The starting design is a nanobody with no settled position on its target, a DUF995 domain-containing protein from Hydrogenophaga. All structures and outcomes here come from computation, and none has been measured in an experiment.

Target: MRALLSVLLLPLSAMAQSAMPTEFPADTAPISDEALTERMAGKVYRAKLTDGATWRLEYKKNGYAFLNTGTGFSDSGKWSAKQGQLCSEWSRIASSCLETRTNSEAVYIKRATGEVVALRPD

Starting nanobody: QVQLVESGGGLVQAGGSLRLSCAASGSTSSIYFMGWYRQAPGKERELVAAIITRSGSTYYADSVKGRFTISRDNAKNTVYLQMNSLKPEDTAVYYCAAEVSATLILYWGQGTQVTVSS

Backbone model:
Amino acid sequence: MRALLSVLLLPLSAMAQSAMPTEFPADTAPISDEALTERMAGKVYRAKLTDGATWRLEYKKNGYAFLNTGTGFSDSGKWSAKQGQLCSEWSRIASSCLETRTNSEAVYIKRATGEVVALRPD
Amino acid sequence: QVQLVESGGGLVQAGGSLRLSCAASGSTSSIYFMGWYRQAPGKERELVAAIITRSGSTYYADSVKGRFTISRDNAKNTVYLQMNSLKPEDTAVYYCAAEVSATLILYWGQGTQVTVSS
């Protein structure tokens, strides 16, 4: 009997170690402005980038946002959800609206570099 | 501030090779990411290849995998794009970009033209 072989399922963990992720996970979906606002408001999120760099992002209900990185950089600004994107008007770094998709685990944003980053609740 | 200077573009026949260089100067100690983007006439700028400077993690667009290689000389803050087996579809202005400390600030070079003739 030829048993076969579906053994070539991808080793997803190996790809995650060596490559910058540029695609949203398949189990994510677009999010409405109201749902995104509700998901972010009053919450702190953490992210780990491809090289292990870390972000802490706080989204206040009053519309202010705060960024702290693991290298000691910090910024503040205003945030909003617009057209399903997470928008921020920062005081030190460039303002942007970032493509956003979500699943039950995390809020995923796509950076201007093309890197997809998971924001996970703190 | 970071300044980026690209070089190495030019005209080459299909199947040929080019090596692009991007030298970073200024406040380079905090560069987190360096990448090559390209823009053909009438098309959007696309990420082609990138390297995360501290980990060495790389990215390649599907259209260039196996043909292009990004590498970095950390002592010189220079990245290279080795482009082999070039196709007319690779014709574009190639831009180097660098990001400082994962802060969403990108610095761009002026671009270098690559033209691949059939």
């Amino acid at each position: 009997m030829r048993a076969l072989l579906s053994v070539l399922l991808l080793p997803l963990s190996a790809m995650a170690q060596s490559a910058m992720p540029t695609e949203f996970p398949a189990d994510t979906a677009p999010i409405s402005d109201e749902a995104l606002t509700e998901r972010m408001a009053g919450k702190v999120y953490r992210a780990k980038l491809t090289d292990g760099a870390t972000w802490r992002l706080e989204y206040k209900k009053n519309g202010y946002a705060f960024l702290n990185t693991g290298t000691g950089f910090s910024d503040s600004g205003k945030w909003s959800a617009k057209q399903g994107q997470l928008c921020s008007e920062w005081s030190r770094i460039a303002s942007s609206c970032l493509e956003t998709r979500t699943n039950s685990e995390a809020v995923y944003i796509k950076r201007a570099t093309g890197e997809v980053v998971a924001l996970r609740p703190d | 501030q970071v300044q980026l200077v690209e070089s190495g573009g030019g005209l080459v026949q299909a199947g040929g090779s080019l090596r692009l260089s991007c030298a970073a100067s200024g406040s380079t100690s905090s560069i987190y990411f360096m990448g090559w983007y390209r823009q053909a006439p009438g098309k959007e700028r696309e990420l082609v290849a990138a390297i995360i400077t501290r980990s060495g993690s790389t990215y390649y667009a599907d259209s260039v995998k196996g043909r292009f290689t990004i590498s970095r000389d950390n002592a010189k803050n220079t990245v290279y794009l080795q482009m082999n087996s070039l196709k007319p579809e690779d014709t574009a202005v190639y831009y180097c970009a660098a990001e400082v400390s994962a802060t969403l600030i990108l610095y761009w070079g002026q671009g270098t033209q690559v033209t691949v003739s059939s």

Residues are numbered sequentially along each chain, not by an antibody scheme. Each mutant makes swaps in the binding loops (CDRs) of the incumbent, the best nanobody so far, and is compared with it.

## Mutant 1: Y59L+S101N

What happens with leucine at 59 in CDR2 and asparagine at 101 in CDR3?

Prediction: The mutant ranks worse. Neither it nor the starting design has a reliable placement, so contacts cannot say why.

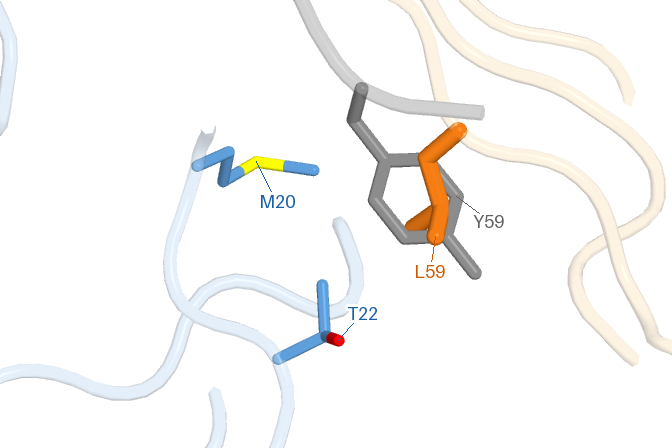
Y59L near target M20 and T22, with the old side chain gray, the new one orange and target residues blue. In every panel, a dashed line is a polar contact in that particular model; the discussion ignores those that don't recur across predictions.

## Mutant 2: A102S

Does adding a hydroxyl at 102 in CDR3 help?

Prediction: Predicted affinity decreases. Serine is more polar than alanine, but its surroundings are too uncertain to interpret.

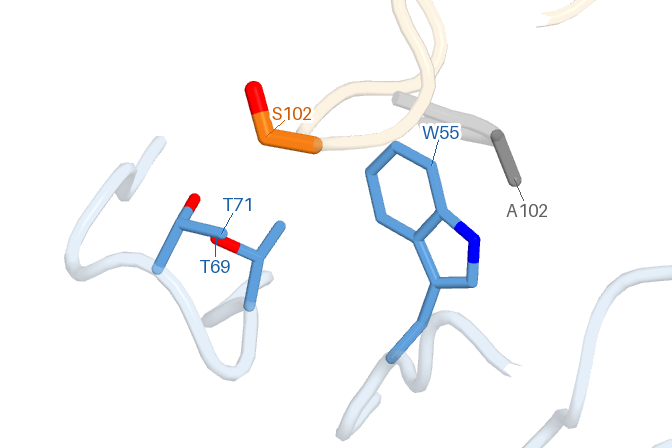
A102S near target W55, T69 and T71, with the old binder laid onto the new pose.

## Mutant 3: L104K

How does lysine fare in place of a CDR3 leucine?

Prediction: It scores below the incumbent. A hydrophobic side chain becomes positively charged, and the nanobody still finds no definite position.

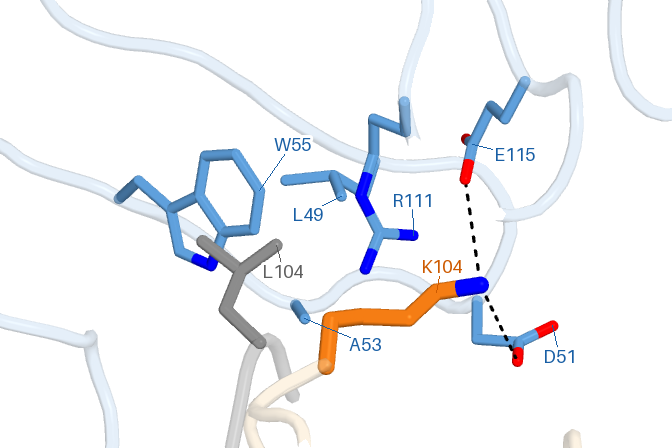
L104K near target L49, W55 and R111, with the old binder laid onto the new pose.

## Mutant 4: E99V

What if CDR3 trades a glutamate for valine?

Prediction: The modelled interaction gets weaker. A negative charge is gone, though neither structure is dependable enough to identify a lost partner.

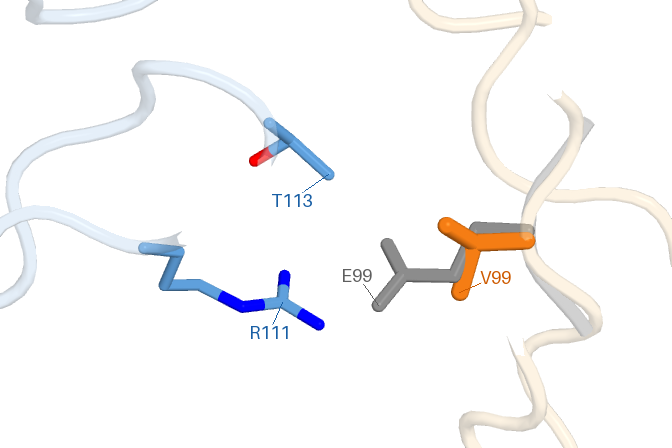
E99V near target R111 and T113.

## Mutant 5: S101E

What does a glutamate do at 101?

Prediction: The mutant ranks far better and becomes the incumbent. The nanobody now adopts a well-defined pose. Yet E101 only grazes target T71, so its own contacts do not explain the jump.

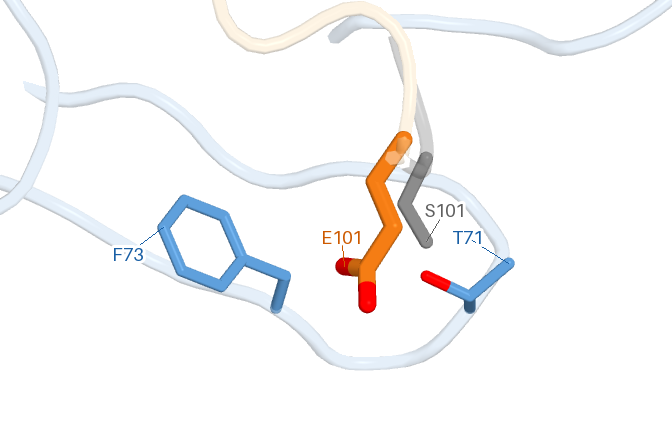
S101E near target T71 and F73.

## Mutant 6: I105F

Does an aromatic ring suit position 105 in CDR3?

Prediction: The modelled interface deteriorates. I105 rests against target A94, whereas phenylalanine finds no lasting partner. The smaller, branched side chain probably fits this spot better.

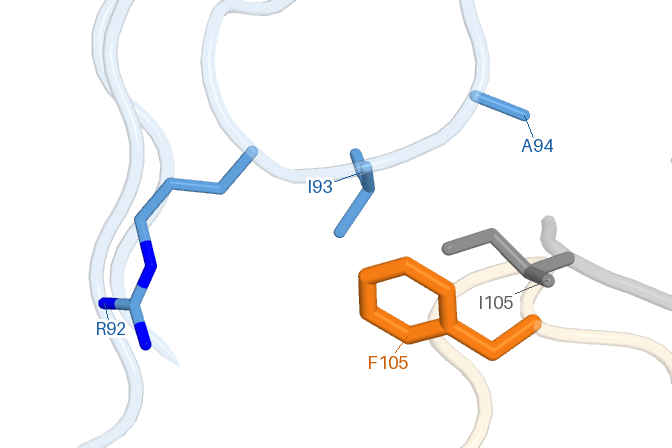
I105F near target R92, I93 and A94.

## Mutant 7: E99D+T103V

What comes of a shorter acid at 99 and valine at 103?

Prediction: Predicted affinity decreases sharply. In the incumbent, E99 forms a salt bridge with target R111 and lies against target T113, while T103 meets target I93. The mutant loses its defined pose. Aspartate may not reach the arginine, but the swaps cannot be separated.

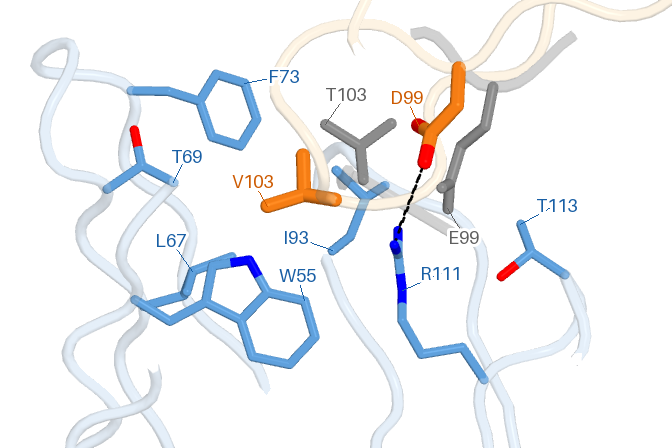
E99D+T103V near target I93, R111 and T113.

## Mutant 8: A102P+L104P

How does CDR3 respond to two prolines?

Prediction: The mutant scores far below the incumbent, and its placement becomes uncertain. Previously, A102 sits against target W55 and hydrogen-bonds through its backbone to target R111, while L104 skims target A94, S96 and R111. Prolines restrict the backbone and may rule out that loop shape.

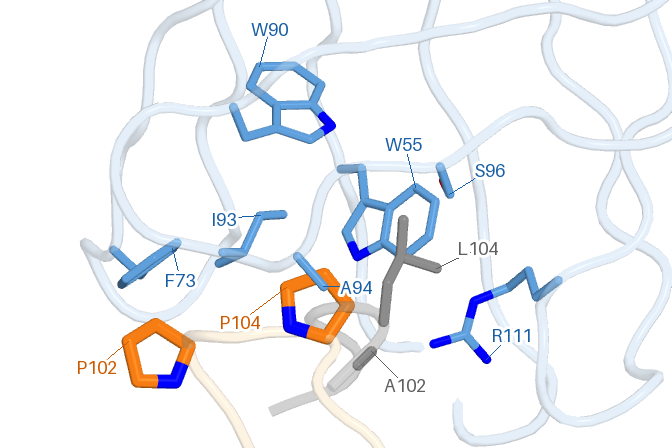
A102P+L104P laid onto the earlier pose, near target W55, A94 and R111.

## Mutant 9: R54P+S55T

What about proline and threonine in CDR2?

Prediction: The modelled interaction gets much weaker. R54 and S55 both lean on target D51, and no reliable pose survives their replacement. Removing a positive charge beside that acid could be responsible, as could stiffening the turn.

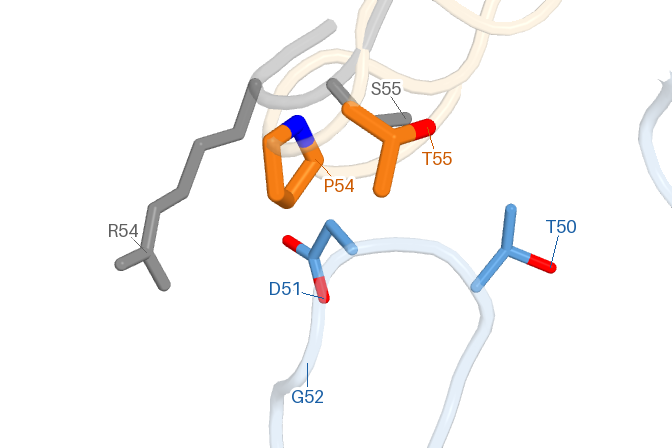
R54P+S55T laid onto the earlier pose, near target T50, D51 and G52.

## Mutant 10: Y59A

What if the tyrosine at 59 shrinks to alanine?

Prediction: The modelled interface improves, and the swap is kept. Tyrosine touches target M20 and T22, while alanine retains only M20. Binder A50 now reaches that methionine too, and binder E101 settles against target T71. Removing the ring may let the surfaces sit closer.

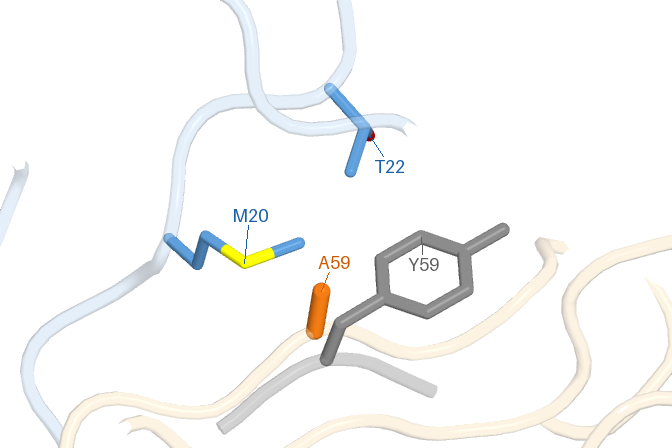
Y59A near target M20 and T22.

## Mutant 11: S55G+L104W

How do glycine at 55 and tryptophan at 104 fare together?

Prediction: Predicted affinity increases, and both carry forward. In the incumbent, L104 contacts target W55, F73 and I93. Tryptophan lies against target L49 and W55, hydrophobic strand residues that plausibly suit a broad ring.

Position 55 leaves target D51 and just brushes target Q17, to which binder G56 gains a backbone hydrogen bond. Binder L106 picks up target A112, while E101 loses its packing with target T71 and approaches the like-charged target D51. Neither swap can take sole credit.

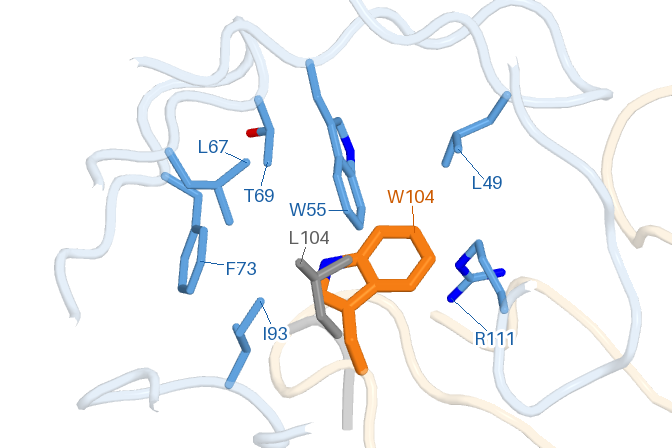
L104W near target L49, W55, F73 and I93.

## Mutant 12: I52N

Can asparagine stand in for isoleucine in CDR2?

Prediction: The mutant ranks far worse. I52 nestles against target M20, T50 and D51, and with asparagine the pose becomes unreliable. A polar amide is probably a poor substitute for hydrophobic packing beside the methionine.

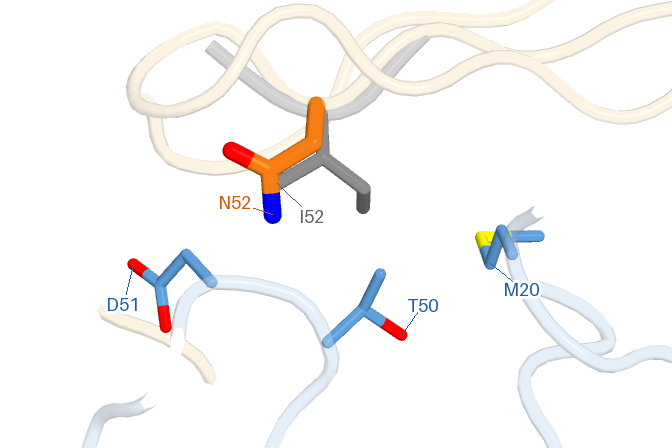
I52N laid onto the earlier pose, near target M20, T50 and D51.

## Mutant 13: T58N+A59P

What follows from asparagine at 58 and proline at 59?

Prediction: The modelled interface deteriorates badly. T58 makes backbone-to-backbone hydrogen bonds with target S18 and M20, but N58 holds no steady contact. Proline still touches target M20, yet binder Y32, A50 and R54 lose their packing with target E115, M20 and D51, respectively. The pair may distort the backbone that lines up with the target.

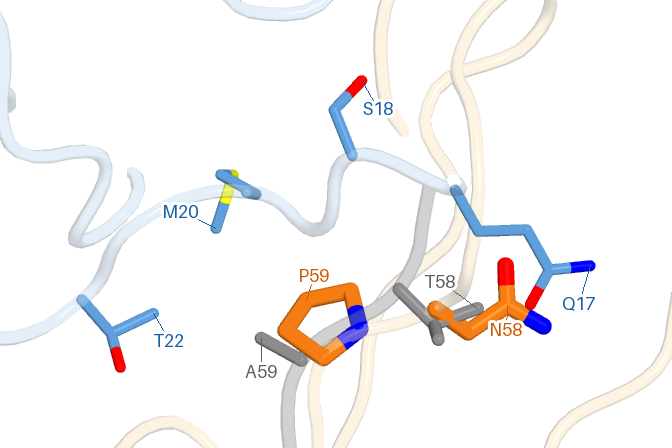
T58N+A59P near target S18, M20 and T22.

## Mutant 14: F33L+E101S

What if CDR1 takes a leucine at 33 while 101 returns to serine?

Prediction: This pair scores above the incumbent and replaces it. Leucine keeps phenylalanine's contacts with target M20 and T113. Serine lightly touches target T71 and removes the negative charge near target D51, possibly easing repulsion, though its effect is not isolated. The glutamate that helped earlier appears dispensable in this setting.

Binder S57 gains packing with target S18. Binder A50 loses target M20, R54 its salt bridge to target D51, and G56 its hydrogen bond to target Q17.

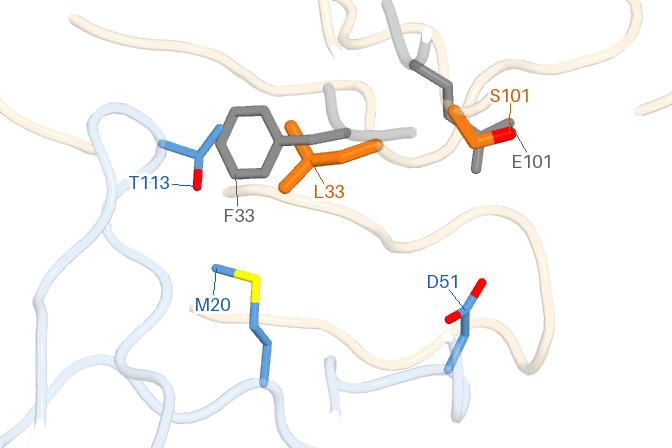
F33L+E101S near target M20, D51 and T113.

## Mutant 15: Y32K+T103L

How do lysine in CDR1 and leucine in CDR3 work out?

Prediction: Predicted affinity decreases steeply. Y32 fits against target L49, D51 and E115, hydrogen-bonding to that glutamate and to the backbone of target T50. Lysine merely grazes target D51. Position 103 stays peripheral, shifting from target F73 and I93 to I93 and A94. The tyrosine's loss looks the likelier cause, though both swaps could contribute.

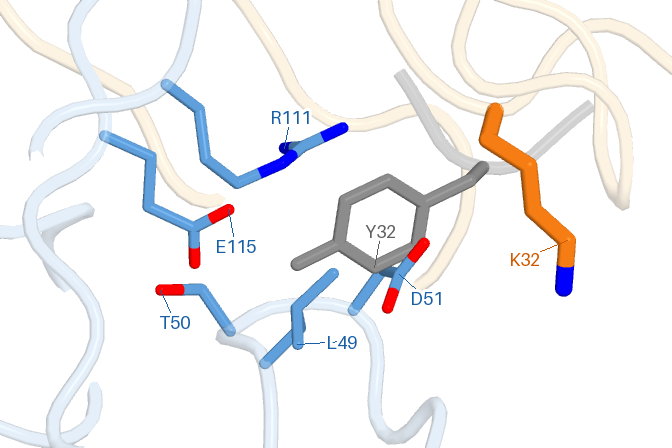
Y32K near target L49, T50, D51 and E115.

## Mutant 16: Y32W

Does a larger aromatic suit position 32?

Prediction: The modelled interaction gets weaker. Tryptophan lies against target T50 and D51 but lacks tyrosine's hydrogen bonds, and binder I52 loses its packing. New contacts, including a hydrogen bond from binder W104 to target D51, apparently do not compensate.

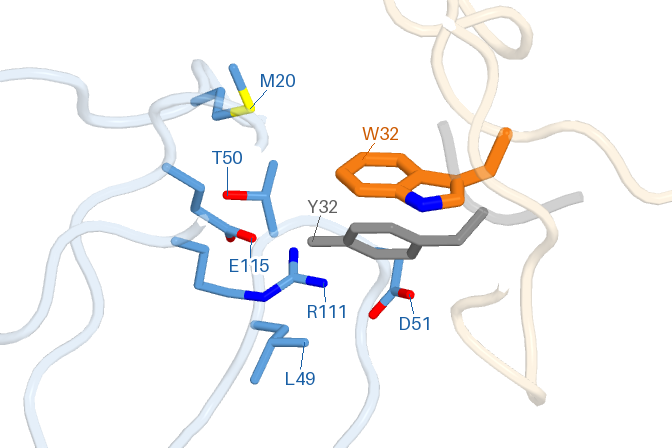
Y32W near target M20, T50, D51 and E115.

## Mutant 17: Y32K

What does lysine at 32 do alone?

Prediction: It ranks far worse. Lysine forms a salt bridge with target D51 but gives up tyrosine's packing and hydrogen bonds. Binder R54 loses its packing with target D51, and binder S57 and T58 lose contacts with target S18. This swap suffices for a large loss, suggesting that a charge pair cannot replace the ring and hydroxyl.

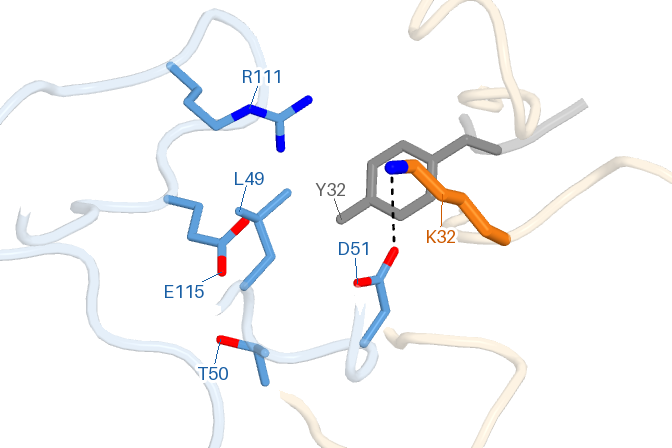
Y32K near target L49, D51, R111 and E115.

## Mutant 18: R54H+W104E

What happens with histidine at 54 and glutamate at 104?

Prediction: The mutant scores far below the incumbent. Histidine preserves the contact with target D51. W104 covers target L49, A53, W55 and F73, whereas glutamate makes a salt bridge with target R111 and a hydrogen bond to the backbone of target A112. Leaving the hydrophobic patch is probably costly, although R54H may share the blame.

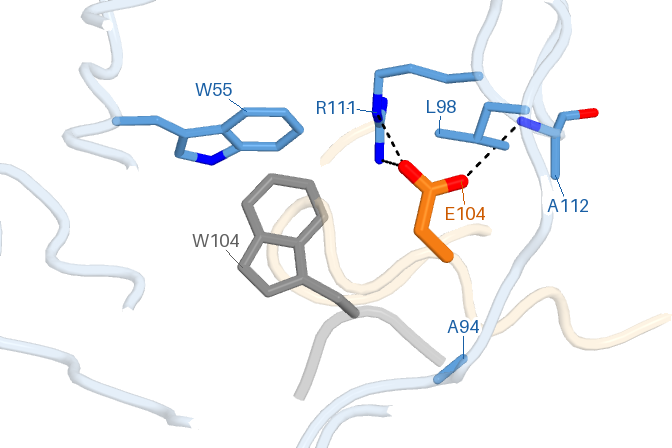
W104E near target W55, R111 and A112, with the old binder laid onto the new pose.

## Mutant 19: L33Y

How does tyrosine compare with leucine at 33?

Prediction: The modelled interface deteriorates greatly. Tyrosine keeps target M20 and T113 and adds a hydrogen bond to the latter's backbone. However, binder Y37 loses its packing with target T113, as does S57 with target A19. Since phenylalanine is accommodated in earlier designs, the extra hydroxyl may be what disturbs the fit.

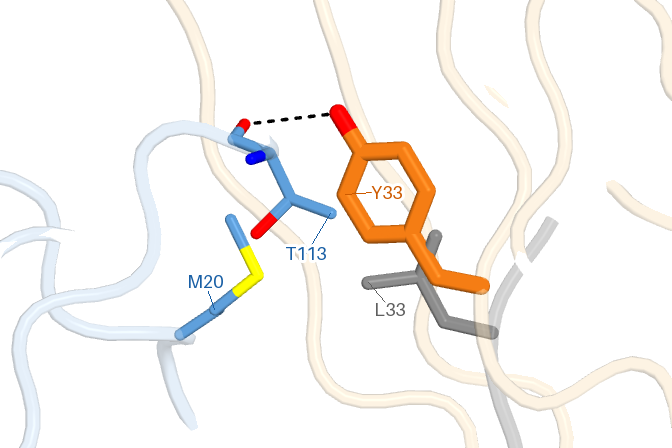
L33Y near target M20 and T113.

## The final design

Mutant 14 is the best overall, ranking far better than the start, with a confidently predicted interface. It carries F33L+S55G+Y59A+L104W, and position 101 is back to serine.

Final nanobody: QVQLVESGGGLVQAGGSLRLSCAASGSTSSIYLMGWYRQAPGKERELVAAIITRGGSTAYADSVKGRFTISRDNAKNTVYLQMNSLKPEDTAVYYCAAEVSATWILYWGQGTQVTVSS

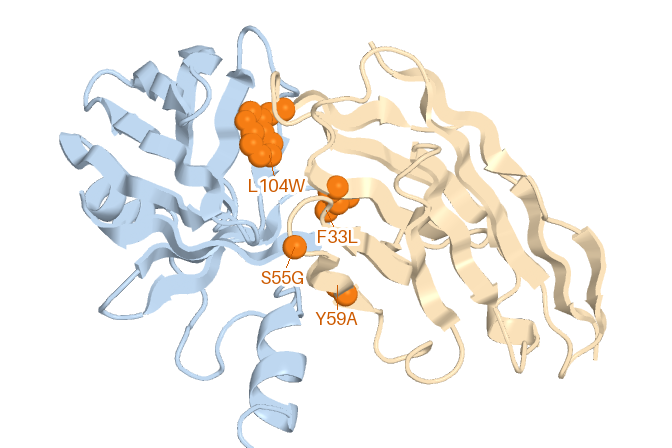
The final complex, with the target pale blue, the binder pale orange and side chains that differ from the start as orange spheres.

## What this target wants

The predictions favor two aromatic anchors on the binder: tyrosine at 32, hydrogen-bonding to target T50 and E115, and tryptophan at 104, covering the hydrophobic patch around target W55. Around target M20 they favor nonpolar side chains of modest size, namely L33, I52 and A59, with the backbone of T58 paired to target S18 and M20.

In support, binder E99 forms a salt bridge with target R111, R54 rests on target D51, and S57 hydrogen-bonds to target S18. Binder L106 and framework Y37 both meet target T113.

The predictions disfavor lysine or tryptophan at 32, tyrosine at 33, asparagine at 52, valine at 99, charge at 104 and phenylalanine at 105. Every mutant that adds proline ranks far worse, though always with a second swap present. A new salt bridge or hydrogen bond tends not to pay here when it costs existing packing.